# Fitting a helical minibinder to the ribonuclease VapC

The starting design is a helical minibinder of 89 residues, modelled against the bacterial ribonuclease VapC with its second helix lying across the target and its first and fifth helices also making contact.

Target sequence: MKGWLLDTNVISELRKKNCHPAVKAWADRQSPTSFYLSTITMAEIRFGIEKAEDEAFRQELNQWLDQVLRPWFGDRLLGVDEDVILQWRWLVEKGRKQNYTFSQPDLFIAAIAVVHDLCVVTRNVGDFEKSGVPVFNPFLFAQ

Starting binder sequence: DEVLSDLEQRVLDTLRDLFSGESPNLFELARIFVLAEKDPDKLKRLADRAMEHATDPKAAQYRDAVHRFADGELSLEELAEAIREIRAQ

Structure prediction before any mutation:
Amino acid sequence: MKGWLLDTNVISELRKKNCHPAVKAWADRQSPTSFYLSTITMAEIRFGIEKAEDEAFRQELNQWLDQVLRPWFGDRLLGVDEDVILQWRWLVEKGRKQNYTFSQPDLFIAAIAVVHDLCVVTRNVGDFEKSGVPVFNPFLFAQ
Amino acid sequence: DEVLSDLEQRVLDTLRDLFSGESPNLFELARIFVLAEKDPDKLKRLADRAMEHATDPKAAQYRDAVHRFADGELSLEELAEAIREIRAQ
């Protein structure tokens, strides 16, 4: 396993000064360069920022995104290329054969994780169970 | 009375917390990394400034690790490990 693909809930939690103790304890044990972010999650973060009504809050979060988050992840911000789309298509077929419908954002995240040998880190393990991708809930981490 | 950018102020706050016994989270480390890339001498000056209010007896060890990181002697991974090792003493 190459590293950890963080979802939106985990990113939001890690940004908090007083983040959930289990998440902090888990994250503190990991190499900081083992964390990856998908462009799917980046887009969800940007959408949440754009929806916020408080202009000062929007500007603060956009500044953090562009000046901290993006440079920090760098090459560990993973996009959707042909290999990921092919993997996504196989996951669609897997869901069809199991009479299970994945949400499309989750399915692309799972595809990225498969292509790059990553474990999806999320509070919502059930959303990824039938994909077969490794999934971890840091909110339940035993210290 | 130096005027600090938002990034610089948040890094100073993180260093003050570290030197008082509170380890940085991932994005606090990320800010230290970003500042070190842009202005490593400023990072060292902020670490020295953060010592003025330090309450953890290990603060000098943390400050020295930050200086080594700013000088390129430690990678970010090595800085994070150094912080954990100092804390565990």

On helix 2, binder F27 sits among target I11, L14, W64, L69 and F73, while binder L26, A30 and F33 gather around target W72. Helix 5 meets target S31, P32, T33 and W72, and binder R10 on helix 1 forms a salt bridge with target E60.

Structures and outcomes here are computed rather than measured, with each change in binding reflecting how a structure prediction model rates the interface. Every mutant is made from, and compared with, the best design so far, called the incumbent.

## The rim near target K17

What does D17->T do on binder helix 1?

Result: The predicted effect is positive. Binder D17 only grazes target K17, and threonine has no lasting target contact, so the contacts do not explain the gain. D17->T is carried forward in the new incumbent.

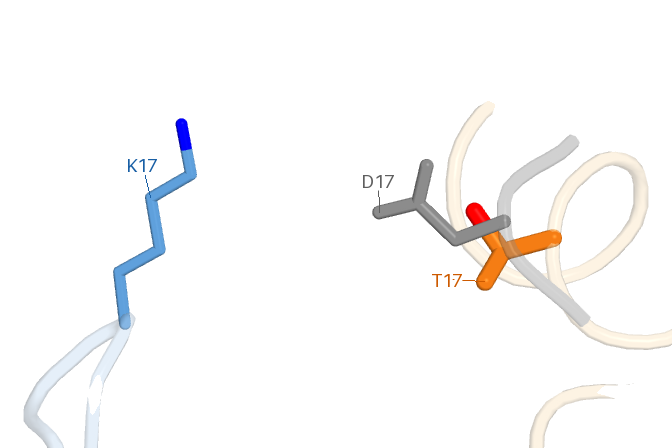
D17->T near target K17, with the old side chain in gray, the new one in orange and target residues in blue. Each close-up shows one of several predicted models, with close polar atoms joined by dashes; the text follows the consensus of the predictions, so the two can differ.

## The hydrophobic surface around target W72

What happens when two binder alanines grow, through A30->V on helix 2 and A80->T on helix 5?

Result: The mutant scores below the incumbent. Valine keeps alanine's contact with target W72 and adds V68, while position 80 stays against target P32. The branched side chains may fit less comfortably, though neither mutation can be blamed alone.

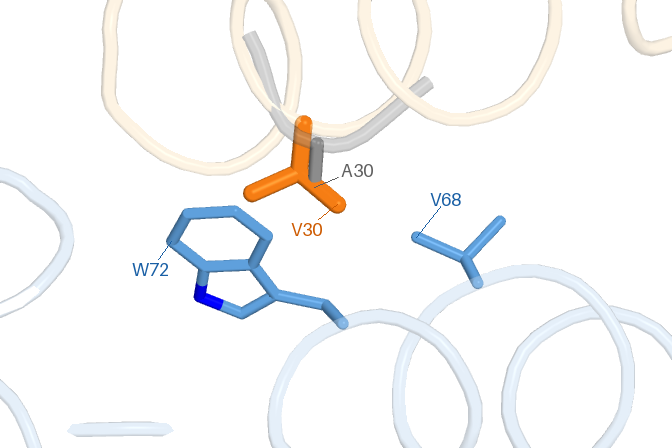
A30->V beside target V68 and W72.

How does the binder fare with N25->E in the loop before helix 2 and L26->I next door?

Result: The pair is predicted to destabilize the complex. Binder N25 brushes target L14 and K16, and glutamate adds only glancing contacts with K17, C19 and K24. Isoleucine keeps target F35 and W72 but trades P32 for L14. Farther away, binder E77 loses its hydrogen bond to target S31, hinting that helix 5 shifts.

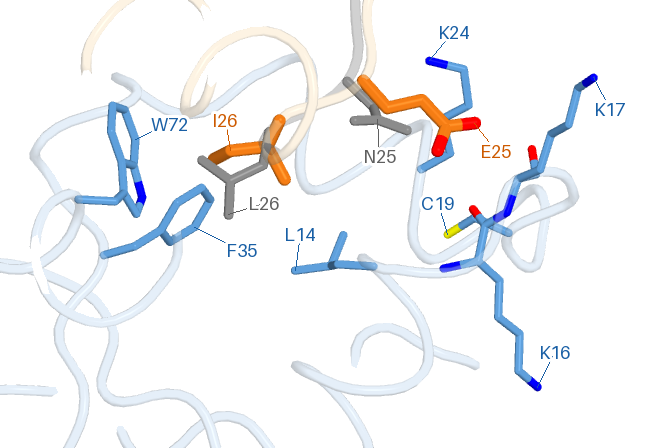
N25->E and L26->I with target L14, K16, K17, C19, K24, F35 and W72.

What if F33->A removes an aromatic ring from binder helix 2?

Result: The predicted effect is strongly negative. Alanine still touches target W72, as phenylalanine does, but a methyl group presumably covers much less of the broad tryptophan ring.

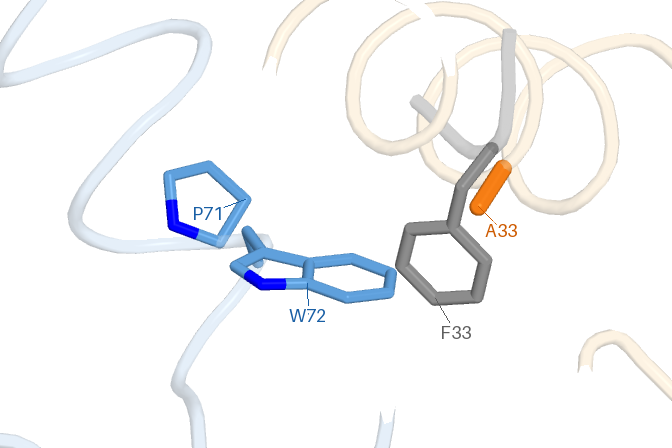
F33->A next to target P71 and W72.

What comes of pairing L26->Q with L76->M on binder helix 5?

Result: This mutant scores far below the incumbent. Both leucines lie against target P32 and W72, with L26 also reaching F35, and the model cannot place the mutant reliably. A polar amide in that oily patch is a plausible cause, but the methionine may contribute.

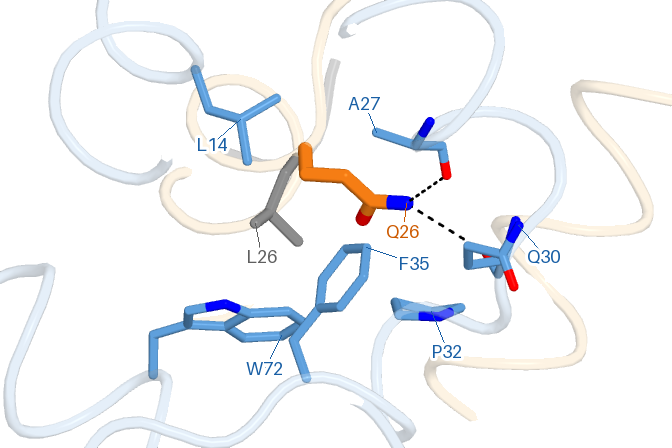
L26->Q among target L14, A27, Q30, P32, F35 and W72.

How does adding a hydroxyl to binder helix 2, through F27->Y, play out?

Result: It is predicted to destabilize the complex severely. In the incumbent, F27 nestles among target I11, L14, R15, W64 and L69. Tyrosine yields no dependable binding arrangement, perhaps because this mostly nonpolar pocket offers its hydroxyl neither room nor a hydrogen bond partner.

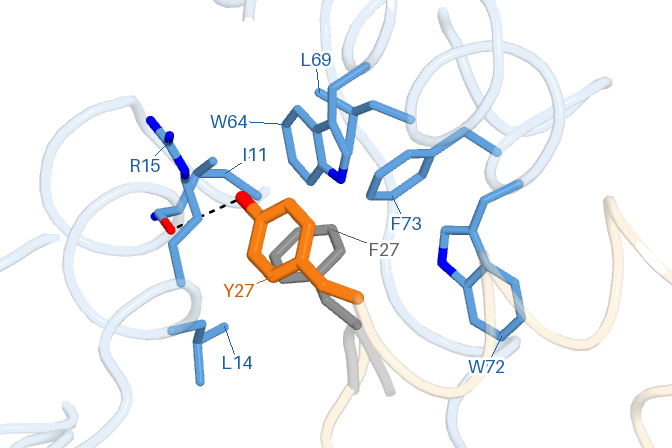
F27->Y surrounded by target I11, L14, R15, W64, L69, W72 and F73.

What does a longer, more flexible binder side chain bring in L26->M?

Result: The predicted effect is negative. Methionine retains target F35 and W72 and reaches L6 and L14, but leaves P32. Binder N25 also gains a hydrogen bond to the backbone of target L14. These additions apparently fail to make up for leucine's fit.

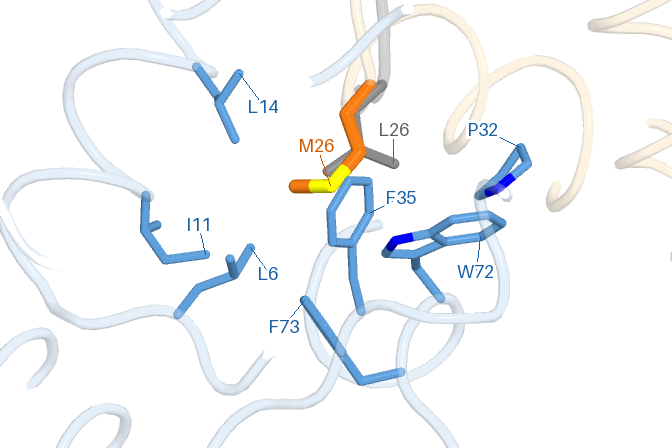
L26->M with target L6, I11, L14, P32, F35, W72 and F73.

What happens when F33->L keeps this binder position hydrophobic without its ring?

Result: The mutant falls far below the incumbent. Phenylalanine rests on target W72, whereas the leucine mutant has no trustworthy placement from which to read contacts. Hydrophobic character alone seems insufficient here.

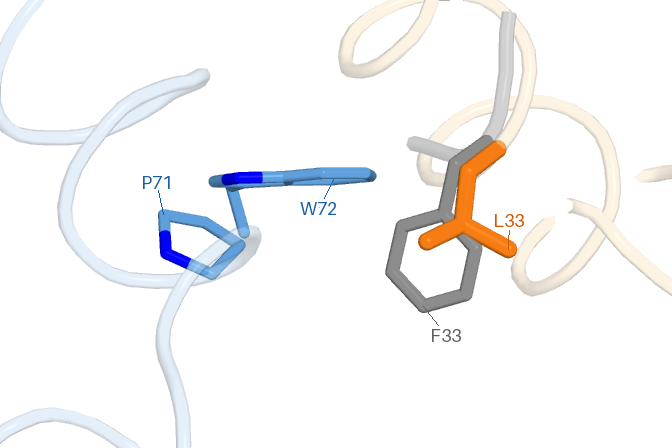
F33->L beside target P71 and W72.

How does the interface respond to a much longer binder side chain in A30->M?

Result: A large destabilization is predicted. Alanine contacts only target W72, while methionine extends to L69 and F73 as well. As with the valine mutant, wider contact accompanies a poorer outcome, suggesting that bulk here keeps helix 2 from seating well.

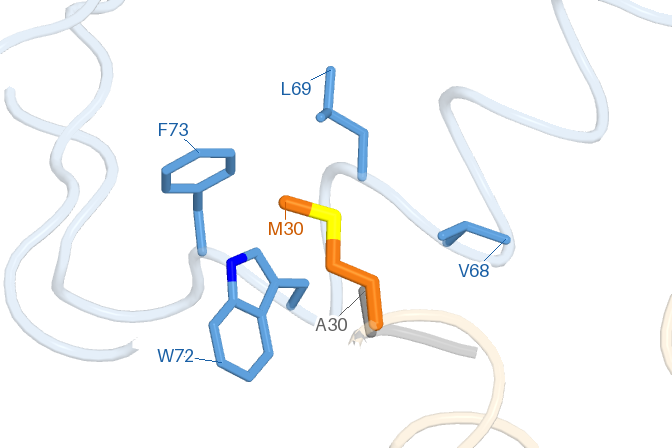
A30->M with target V68, L69, W72 and F73.

What about the neighboring binder mutations A30->T and R31->L?

Result: Their predicted effect is sharply negative. In the incumbent, A30 meets target W72 and R31 leans on target V68, but the mutant's position is uncertain. Crowding at 30 would fit the earlier results, although the leucine's share is unknown.

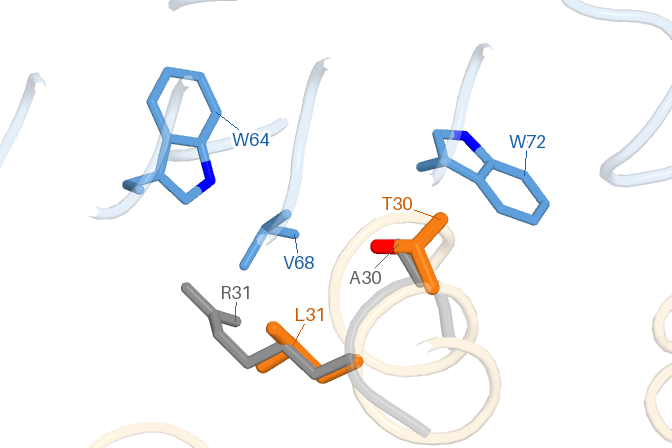
A30->T and R31->L, overlaid on the incumbent's pose, with target W64, V68 and W72.

What does a polar amide do on binder helix 2 in F33->N?

Result: It scores below the incumbent. Asparagine gives up the packing against target W72, binder L76 loses target P32, and binder E77 loses its hydrogen bond to target T33. The contacts do not explain why this costs less than alanine or leucine.

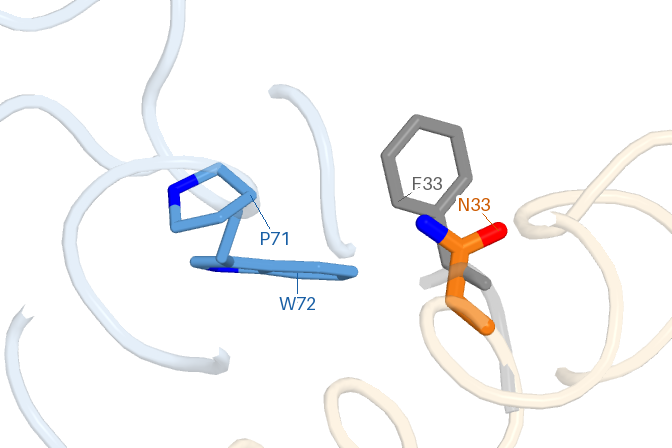
F33->N near target P71 and W72.

How does binder L26->I behave on its own?

Result: It is predicted to destabilize the complex. Again target F35 and W72 stay in contact while L14 replaces P32. Isoleucine is therefore unfavorable even without N25->E, and since it matches leucine in size, the position of its branch probably matters.

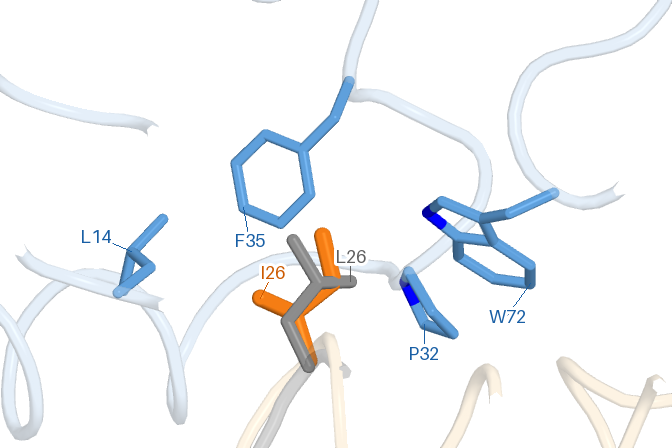
L26->I among target L14, P32, F35 and W72.

What if binder F33->Y keeps the ring and adds a hydroxyl?

Result: The predicted effect is roughly neutral, and the incumbent stays. Tyrosine lies against target W72 just as phenylalanine does. The hydroxyl likely has more room or better access to water here than at binder position 27.

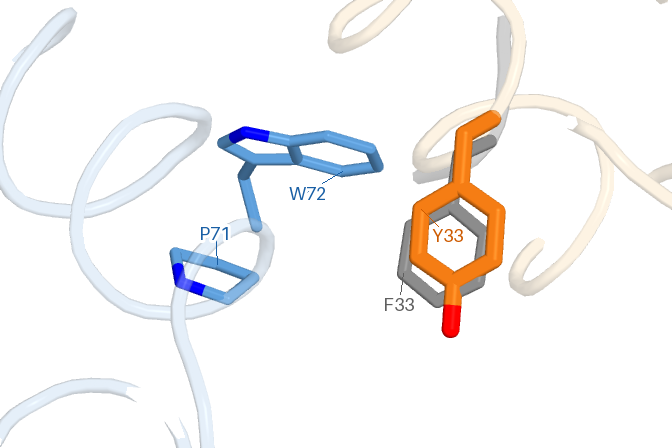
F33->Y alongside target P71 and W72.

What follows from L26->P on binder helix 2 together with R84->E on helix 5?

Result: The pair scores far below the incumbent and cannot be docked with confidence. Binder L26 is seated against target P32, F35 and W72, while R84 merely skims target D28 and Q30. Proline lacks leucine's reach and constrains the backbone, making it the likelier cause, though the charge reversal is not tested separately.

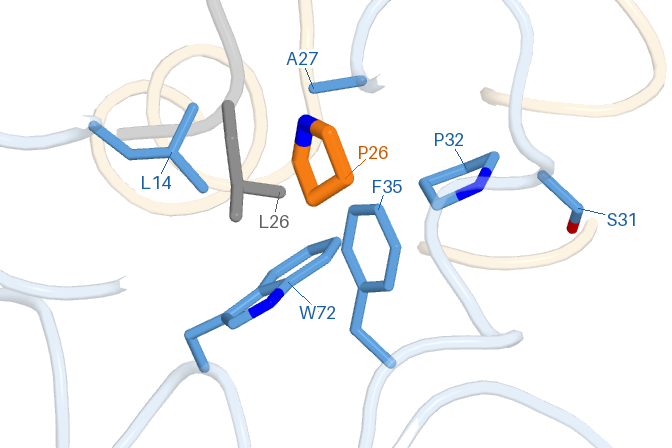
L26->P with target L14, A27, S31, P32, F35 and W72.

And what if binder L26->A simply shortens the side chain?

Result: The predicted effect is strongly negative, with no reliable bound arrangement. Alanine is probably too short to span target P32, F35 and W72 as leucine does.

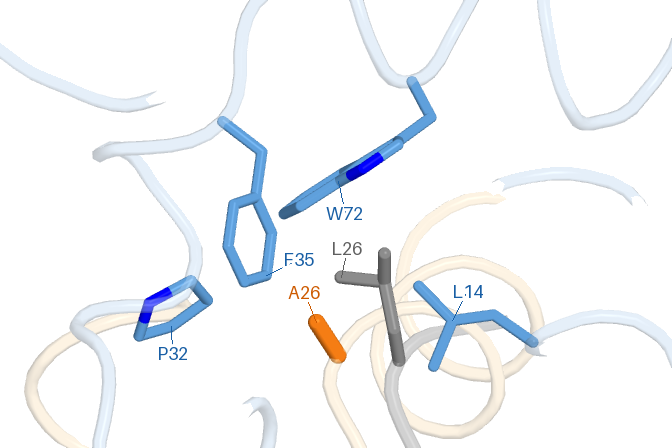
L26->A near target L14, P32, F35 and W72.

## Along target W64 and V68

What does R31->S do by putting a small, uncharged side chain on binder helix 2?

Result: It is predicted to stabilize the complex. Arginine rests against target V68, which serine hardly reaches. Elsewhere, binder R10 gains packing against target W64, the backbone of binder P24 hydrogen bonds to target K24, and binder N25 bonds to the backbone of target L14. Removing the long arginine may let the binder settle differently. R31->S joins D17->T in the incumbent.

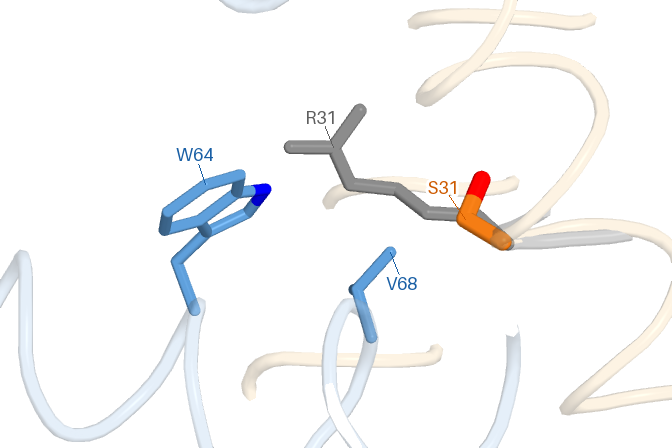
R31->S beside target W64 and V68.

How do R10->L on binder helix 1 and V34->Y on helix 2 fare together?

Result: The mutant scores far below the incumbent. Binder R10 lies against target W64 and V34 against target P71 and W72, but the model finds no convincing placement after the swap. Losing a positive charge near target E60, adding a bulky ring at 34, or both could be responsible.

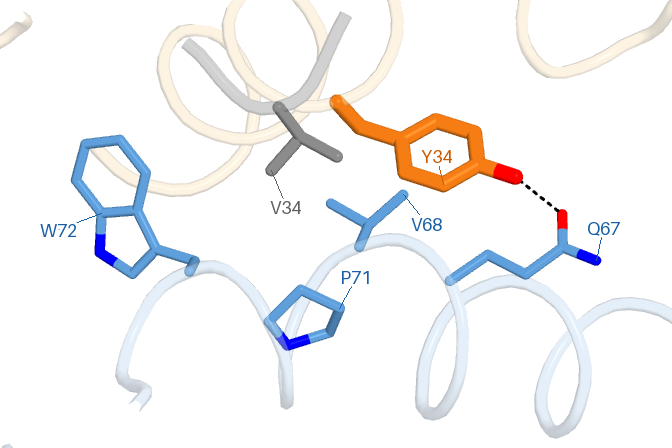
V34->Y with target Q67, V68, P71 and W72.

## Between target P32 and W72

What happens with F33->V on binder helix 2 and L76->E on helix 5?

Result: The predicted effect is strongly positive, and both mutations enter the incumbent. Valine keeps the contact with target W72. Binder L76 packs against target P32 and W72, whereas glutamate keeps P32 and forms a hydrogen bond to W72, whose ring NH suits a carboxylate. Binder N25 moves its hydrogen bond from the backbone of target L14 to that of R15, binder S23 loses its backbone bond to target K24, and binder L26 leaves target P32.

The bond to W72 is an appealing explanation, since no lone replacement of F33 helps. Valine may also make room for glutamate, however, so the credit belongs to the pair.

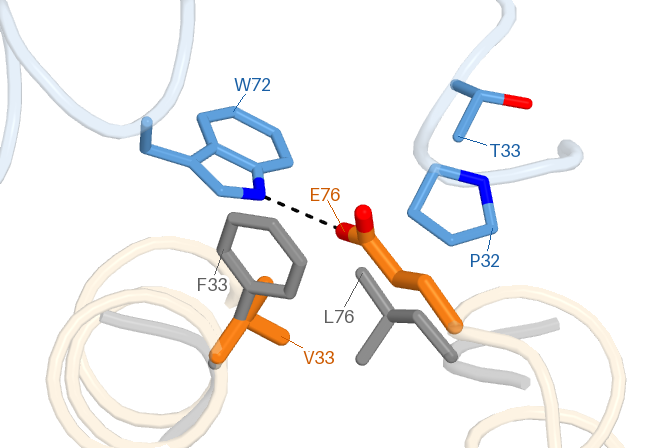
F33->V and L76->E with target P32, T33 and W72.

## The interface as a whole

The best design carries D17->T, R31->S, F33->V and L76->E. It scores far above the start, and its interface is predicted with confidence.

Final binder sequence: DEVLSDLEQRVLDTLRTLFSGESPNLFELASIVVLAEKDPDKLKRLADRAMEHATDPKAAQYRDAVHRFADGELSEEELAEAIREIRAQ

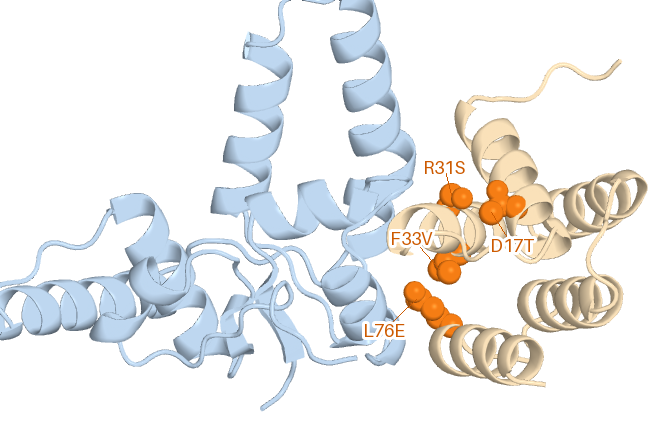
The final complex, with the target in pale blue, the binder in pale orange and side chains that differ from the start as orange spheres.

The predictions favor a closely fitted hydrophobic face on binder helix 2: leucine at 26 against target F35 and W72, phenylalanine at 27 in the pocket lined by target I11, L14, W64 and L69, and a small alanine at 30 against W72. Serine is preferred to arginine at 31. Position 33 does best with phenylalanine or tyrosine while 76 is leucine, but the most favored combination is valine at 33 with glutamate at 76, which hydrogen bonds to target W72.

Polar contacts surround this core in the final model, although their individual contributions are untested. Binder R10 and E28 form salt bridges with target E60 and K17 respectively, binder N25 bonds to the backbone of target R15 and K16, and binder E77 bonds to target S31 and T33.

The predictions argue against shortening or reshaping binder L26, adding a hydroxyl at 27, enlarging 30, or removing the ring at 33 on its own. On this surface, they favor side chains that fit the available space over those that merely reach more of the target.